Antibody substitutions at the strand surface of an EphA4 fibronectin domain

The surface covered by this antibody Fv was a patch of beta strands and adjoining loops on a fibronectin type-III domain of human ephrin type-A receptor 4 (EphA4). All structures and outcomes here were predicted by a model, and none was measured.

Target sequence: PPSAPLNLISNVNETSVNLEWSSPQNTGGRQDISYNVVCKKCGAGDPSKCRPCGSGVHYTPQQNGLKTTKVSITDLLAHTNYTFEIWAVNGVSKYNPNPDQSVSVTVTTNQA

Starting Fv: VH: QVQLVQSGAEVKKPGASVKVSCKAFGYTFTKHFMHWVRQAPGQGLEWVGWINPETGRTNYAQKFQGRVTMTRDTSISTAYMELSRLRSDDTAVYYCARIEGVTTNHNYADYWGQGTMVTVSS VL: DIQMTQSPSSVSASVGDRVTIACRASQSVSTNLNWYQQRPGKAPQLLIYAASTLQSGVPSRFSGSGSGTDFTLTINSLQPEDFATYYCQQTLNSRFTFGGGTKLEIK

Numbering is sequential along each chain, with no antibody scheme applied. At the start, the heavy-chain loops covered target Leu6 to Ile9, the region around Glu20 and Ser23, and Ser104 and Val105. Light-chain CDR3 ran alongside target Ser10 to Val12.

1. I'd call heavy-chain N105G a narrow predicted winner for binding, and it became the running best. In CDR3, the asparagine had rested against target Ser104 and Val105, whereas glycine made a backbone-to-backbone hydrogen bond with Ser104. Glycine's flexibility may have let the loop settle more easily against that strand. Heavy-chain Thr28 also gained a hydrogen bond to target Gln25.

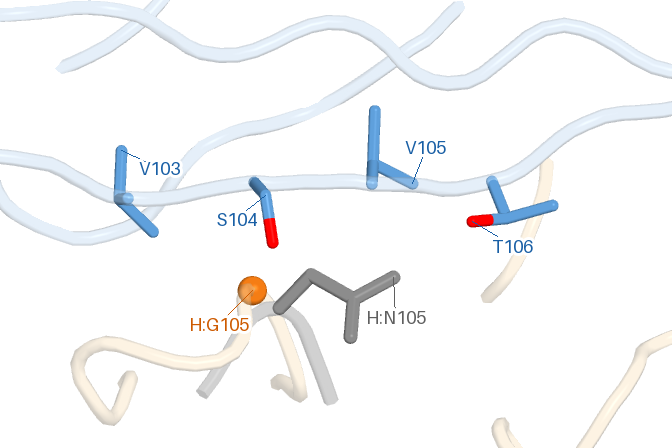
Heavy-chain N105G near target Val103 to Thr106, with the old side chain gray, the new residue orange and the target blue. Dashes in these pictures mark polar contacts in a single prediction; only those that persist from model to model count as bonds in the text.

2. Light-chain L92V left predicted binding about unchanged and was not kept. This CDR3 position retained its backbone hydrogen bond to target Ser10, but the shorter valine no longer reached target Val107, suggesting that this hydrophobic contact mattered little.

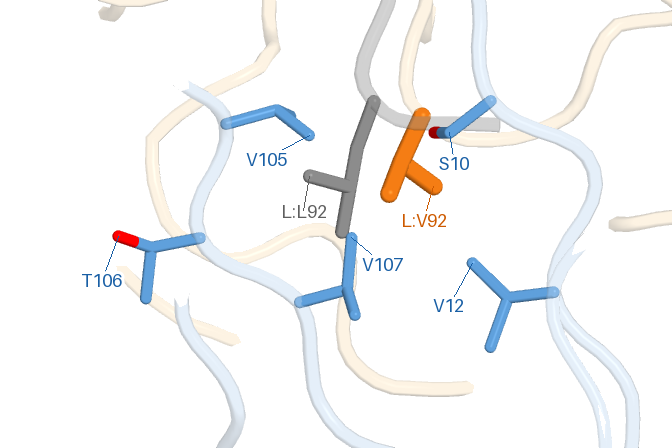
Light-chain L92V with target Ser10, Val12 and Val105 to Val107.

3. The design with heavy-chain T55S and T103V plus light-chain N32Y was a slightly stronger predicted hit than the running best, and all three were carried forward. In light-chain CDR1, Asn32 had lacked a stable contact, while tyrosine lay against target Val105 and Thr106 and hydrogen-bonded to the Thr106 backbone. Heavy-chain Val103 gained a main-chain bond with target Ser104, and heavy-chain Ser55 only grazed target Glu20. Tyrosine's reach was a plausible contributor, but no substitution was isolated.

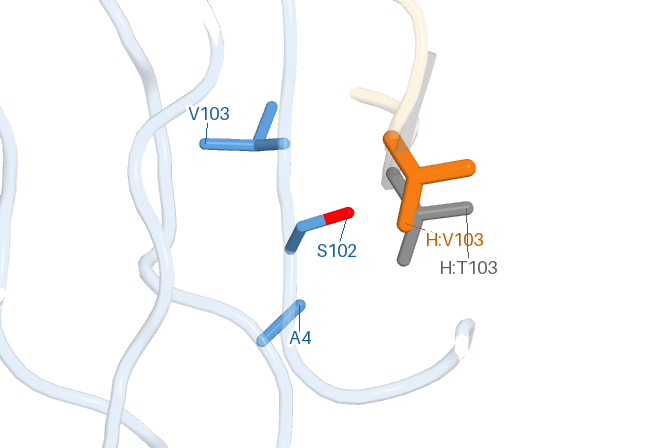
Heavy-chain T103V with target Ala4, Ser102 and Val103.

4. For predicted binding, heavy-chain K31F, V103T and N107Q together were severely detrimental, and they were dropped. Heavy-chain Lys31 in CDR1 had touched target Leu6 and hydrogen-bonded to Ser23 and the Pro24 backbone. Heavy-chain Val103 had bonded to target Ser104, and heavy-chain Asn107 to target Asn7 and the Leu8 backbone. The new design could not be placed reliably, so its contacts offered no explanation.

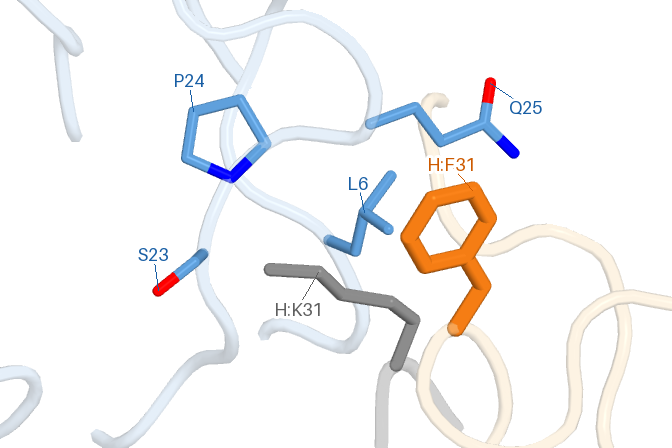
Heavy-chain K31F with target Leu6, Ser23, Pro24 and Gln25.

5. I'd call light-chain S30N a slight winner for modelled binding, and it was kept. Both side chains merely brushed target Thr106 from CDR1, and light-chain Tyr32 lost its packing against that residue. The contacts did not explain the gain.

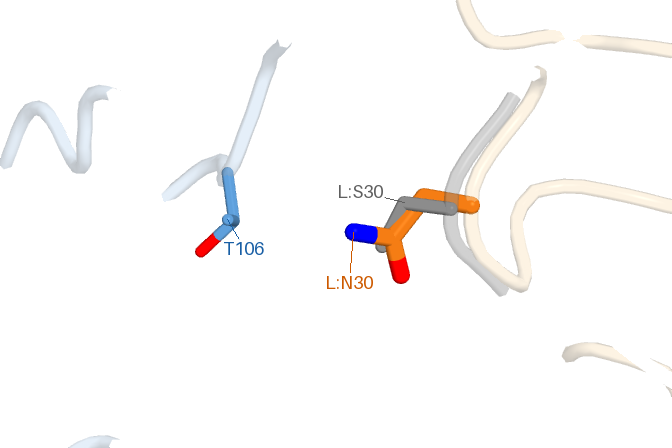
Light-chain S30N beside target Thr106.

6. Heavy-chain V102T with light-chain L92A slightly strengthened predicted binding, and both joined the running best. Heavy-chain position 102 stayed at the fringe of target Val103. Light-chain Ala92 gave up the contact with target Val107 but kept the backbone bond to Ser10. Leucine's bulk again looked dispensable, although the source of the gain was unclear.

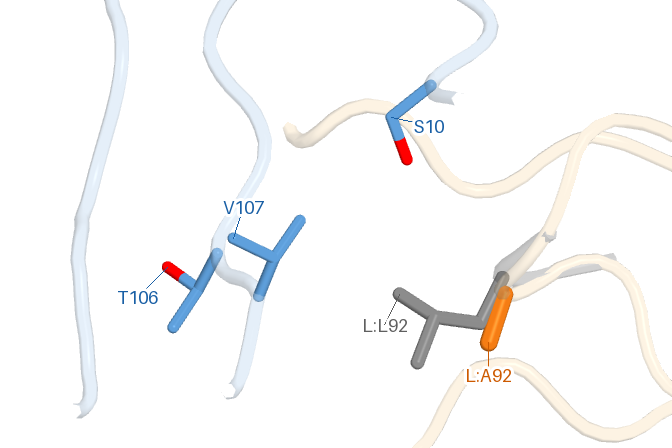
Light-chain L92A with target Ser10, Thr106 and Val107.

7. The design with heavy-chain V103T and G105N plus light-chain Y32N was a far weaker predicted hit than the running best and was discarded. All three restored starting residues. Both heavy-chain positions kept their backbone bonds with target Ser104, so those bonds required neither valine nor glycine. The light chain lost the tyrosine's contacts with target Val105 and Thr106, along with hydrogen bonds to Val12 and Asn110. A loosened light-chain grip was one reasonable reading, though the blame could not be divided.

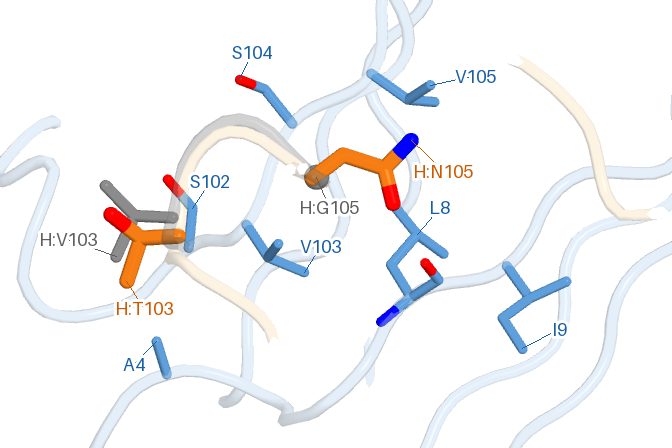
Heavy-chain G105N and V103T with target Ala4, Leu8, Ile9 and Ser102 to Val105.

8. For computed binding, heavy-chain R57Q was neutral, so arginine stayed. In CDR2, it had formed a salt bridge with target Glu20 and a hydrogen bond to Thr69, but also sat near the positive charge of target Lys70. Glutamine simply leaned on Glu20. The lost attraction and relieved repulsion may have roughly cancelled.

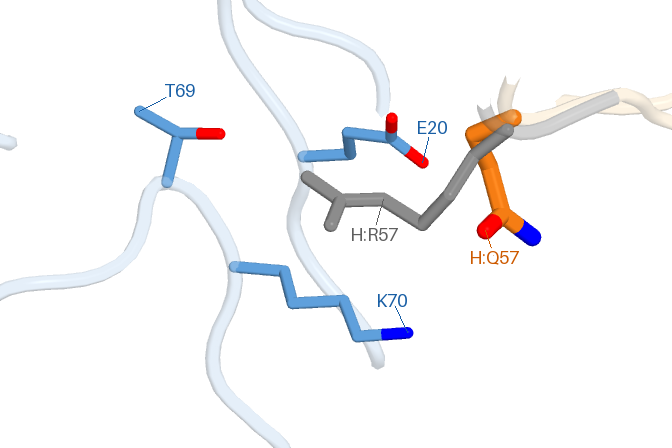
Heavy-chain R57Q with target Glu20, Thr69 and Lys70.

9. I'd call heavy-chain G105N with N107Q a predicted loser for binding, and neither was kept. Both positions retained their hydrogen bonds, and the new asparagine added contacts with target Leu8 and Val105. However, heavy-chain Phe33, Trp50 and Asn52 all lost contacts with target Glu20. The extra bulk in CDR3 may have shifted the neighbouring loops, so a locally fuller interface came at a cost elsewhere.

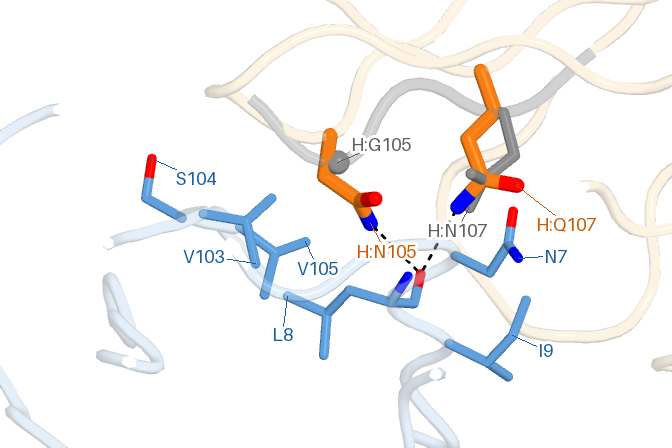
Heavy-chain G105N and N107Q with target Asn7 to Ile9 and Val103 to Val105.

10. Heavy-chain K31I left expected binding essentially unchanged and was set aside. Lysine's hydrogen bonds to target Ser23 and Pro24 gave way to packing against Ser23 and a backbone bond to Ser22, while contact with Leu6 and Gln25 persisted. This target loop apparently accepted either a polar or an aliphatic partner.

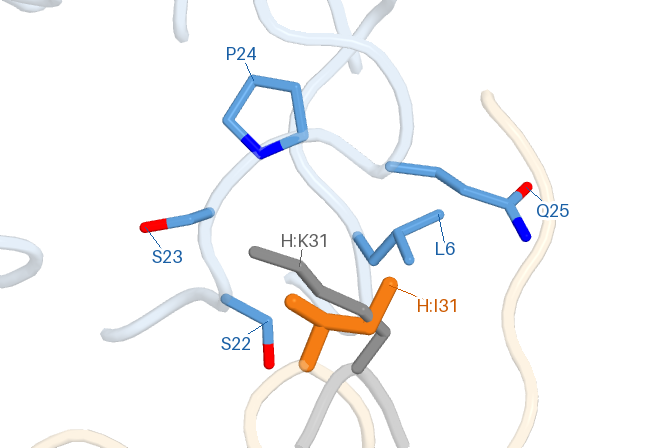
Heavy-chain K31I with target Leu6 and Ser22 to Gln25.

11. The design with light-chain S94N was a weaker predicted hit than the running best, so serine stayed. Asparagine preserved the contacts with target Ser10 and Asn11 and also reached Ile9. Next door, though, light-chain Ala92 and Asn93 lost their hydrogen bonds to target Ser10 and Val12, respectively. The larger side chain probably nudged the loop out of alignment with the strand.

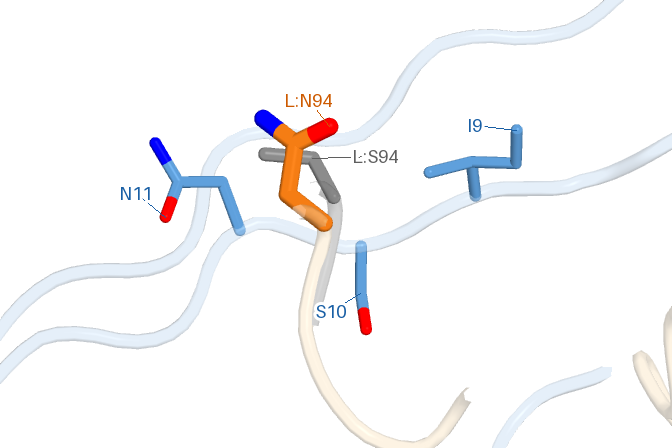
Light-chain S94N with target Ile9, Ser10 and Asn11.

12. For predicted binding, heavy-chain V103G was neutral, and valine was retained. The main-chain bond with target Ser104 survived removal of the side chain, suggesting that this position worked mostly through its backbone.

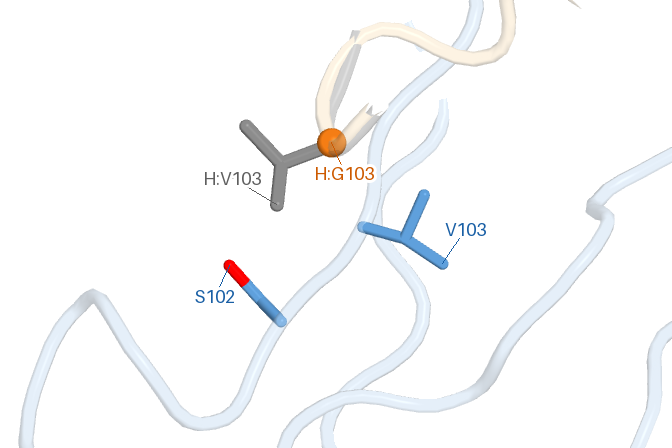
Heavy-chain V103G with target Ser102 and Val103.

13. I'd call heavy-chain R57S a slight predicted winner for binding, and it entered the running best. Serine replaced the salt bridge to target Glu20 with a hydrogen bond and gave up the contacts with Thr69 and Lys70. It seemed to relieve the repulsion from Lys70 while still giving Glu20 a hydrogen-bond partner, which glutamine had not done.

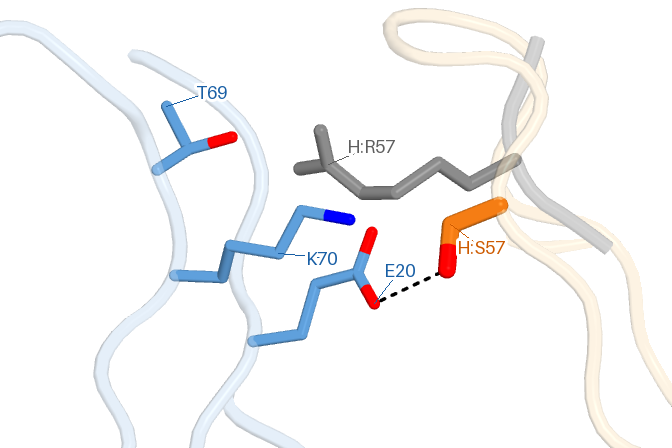
Heavy-chain R57S with target Glu20, Thr69 and Lys70.

14. Heavy-chain N59P with light-chain N93F weakened modelled binding, and both were dropped. Phenylalanine still touched target Val12 but could not hydrogen-bond to its backbone as the asparagine had. Proline lost a marginal contact with target Asn11 and may have strained heavy-chain CDR2. Either substitution could have been responsible.

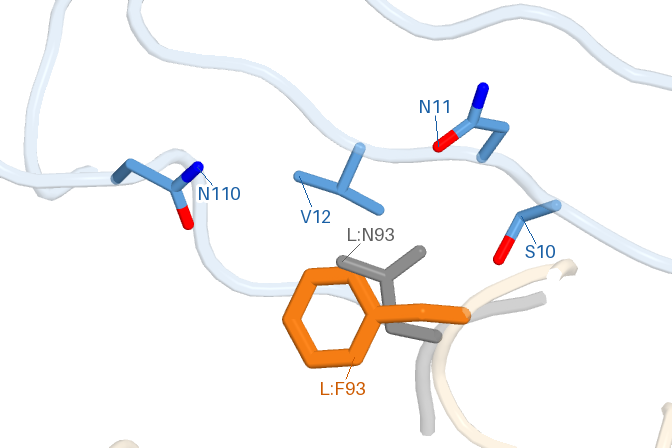
Light-chain N93F with target Ser10 to Val12 and Asn110.

15. The design with heavy-chain I99L and E100D was a stronger predicted hit than the running best, and both were kept. At the base of CDR3, leucine maintained the backbone bond to target Asn7 and added packing against Asn7 and Ile9. Aspartate, like glutamate before it, only skimmed Asn7. Leucine's different branching may have fitted this patch better, although the shorter acid could also have helped shape the loop.

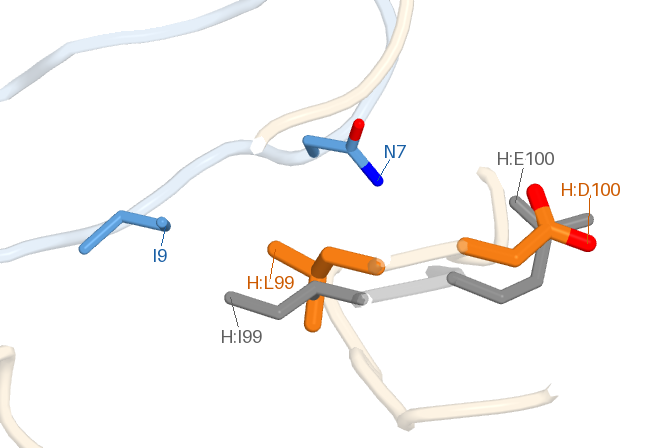
Heavy-chain I99L and E100D with target Asn7 and Ile9.

Design 15 was the overall best, with a confidently modelled interface and far better predicted binding than the start. It carried heavy-chain T55S, R57S, I99L, E100D, V102T, T103V and N105G, and light-chain S30N, N32Y and L92A.

Final Fv: VH: QVQLVQSGAEVKKPGASVKVSCKAFGYTFTKHFMHWVRQAPGQGLEWVGWINPESGSTNYAQKFQGRVTMTRDTSISTAYMELSRLRSDDTAVYYCARLDGTVTGHNYADYWGQGTMVTVSS VL: DIQMTQSPSSVSASVGDRVTIACRASQSVNTYLNWYQQRPGKAPQLLIYAASTLQSGVPSRFSGSGSGTDFTLTINSLQPEDFATYYCQQTANSRFTFGGGTKLEIK

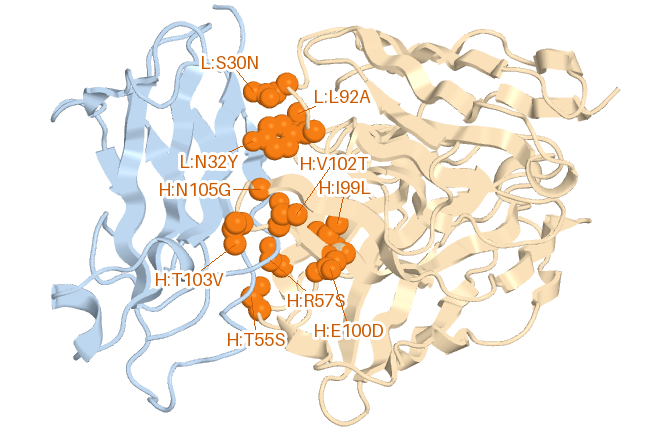
The final complex, with the target pale blue, the binder pale orange and side chains that differ from the start as orange spheres.

Overall, the predictions favored a binder that hydrogen-bonded to the target's exposed backbone. Heavy-chain positions 103 and 105 paired with target Ser104, with the side chain dispensable at 103 and glycine preferred at 105. Small residues at light-chain 92 and 94 lay along target Ser10, while heavy-chain Asn107 and light-chain Asn93 offered amides to the backbone of target Leu8 and Val12.

The favored side chains were aromatic or aliphatic around target Ile9 (heavy-chain Phe33, Trp50 and Leu99, and light-chain Phe96), although those aromatics were never varied. The better designs also laid light-chain Tyr32 over target Val105 and met target Glu20 with small, neutral hydrogen-bond donors at heavy-chain 52, 55 and 57. Heavy-chain 31 tolerated lysine or isoleucine.

The predictions argued against asparagine at light-chain 94 and, mildly, arginine beside target Lys70. On the less direct evidence of combined substitutions, they also disfavored enlarging heavy-chain 105 and 107 or giving up light-chain Tyr32 or Asn93.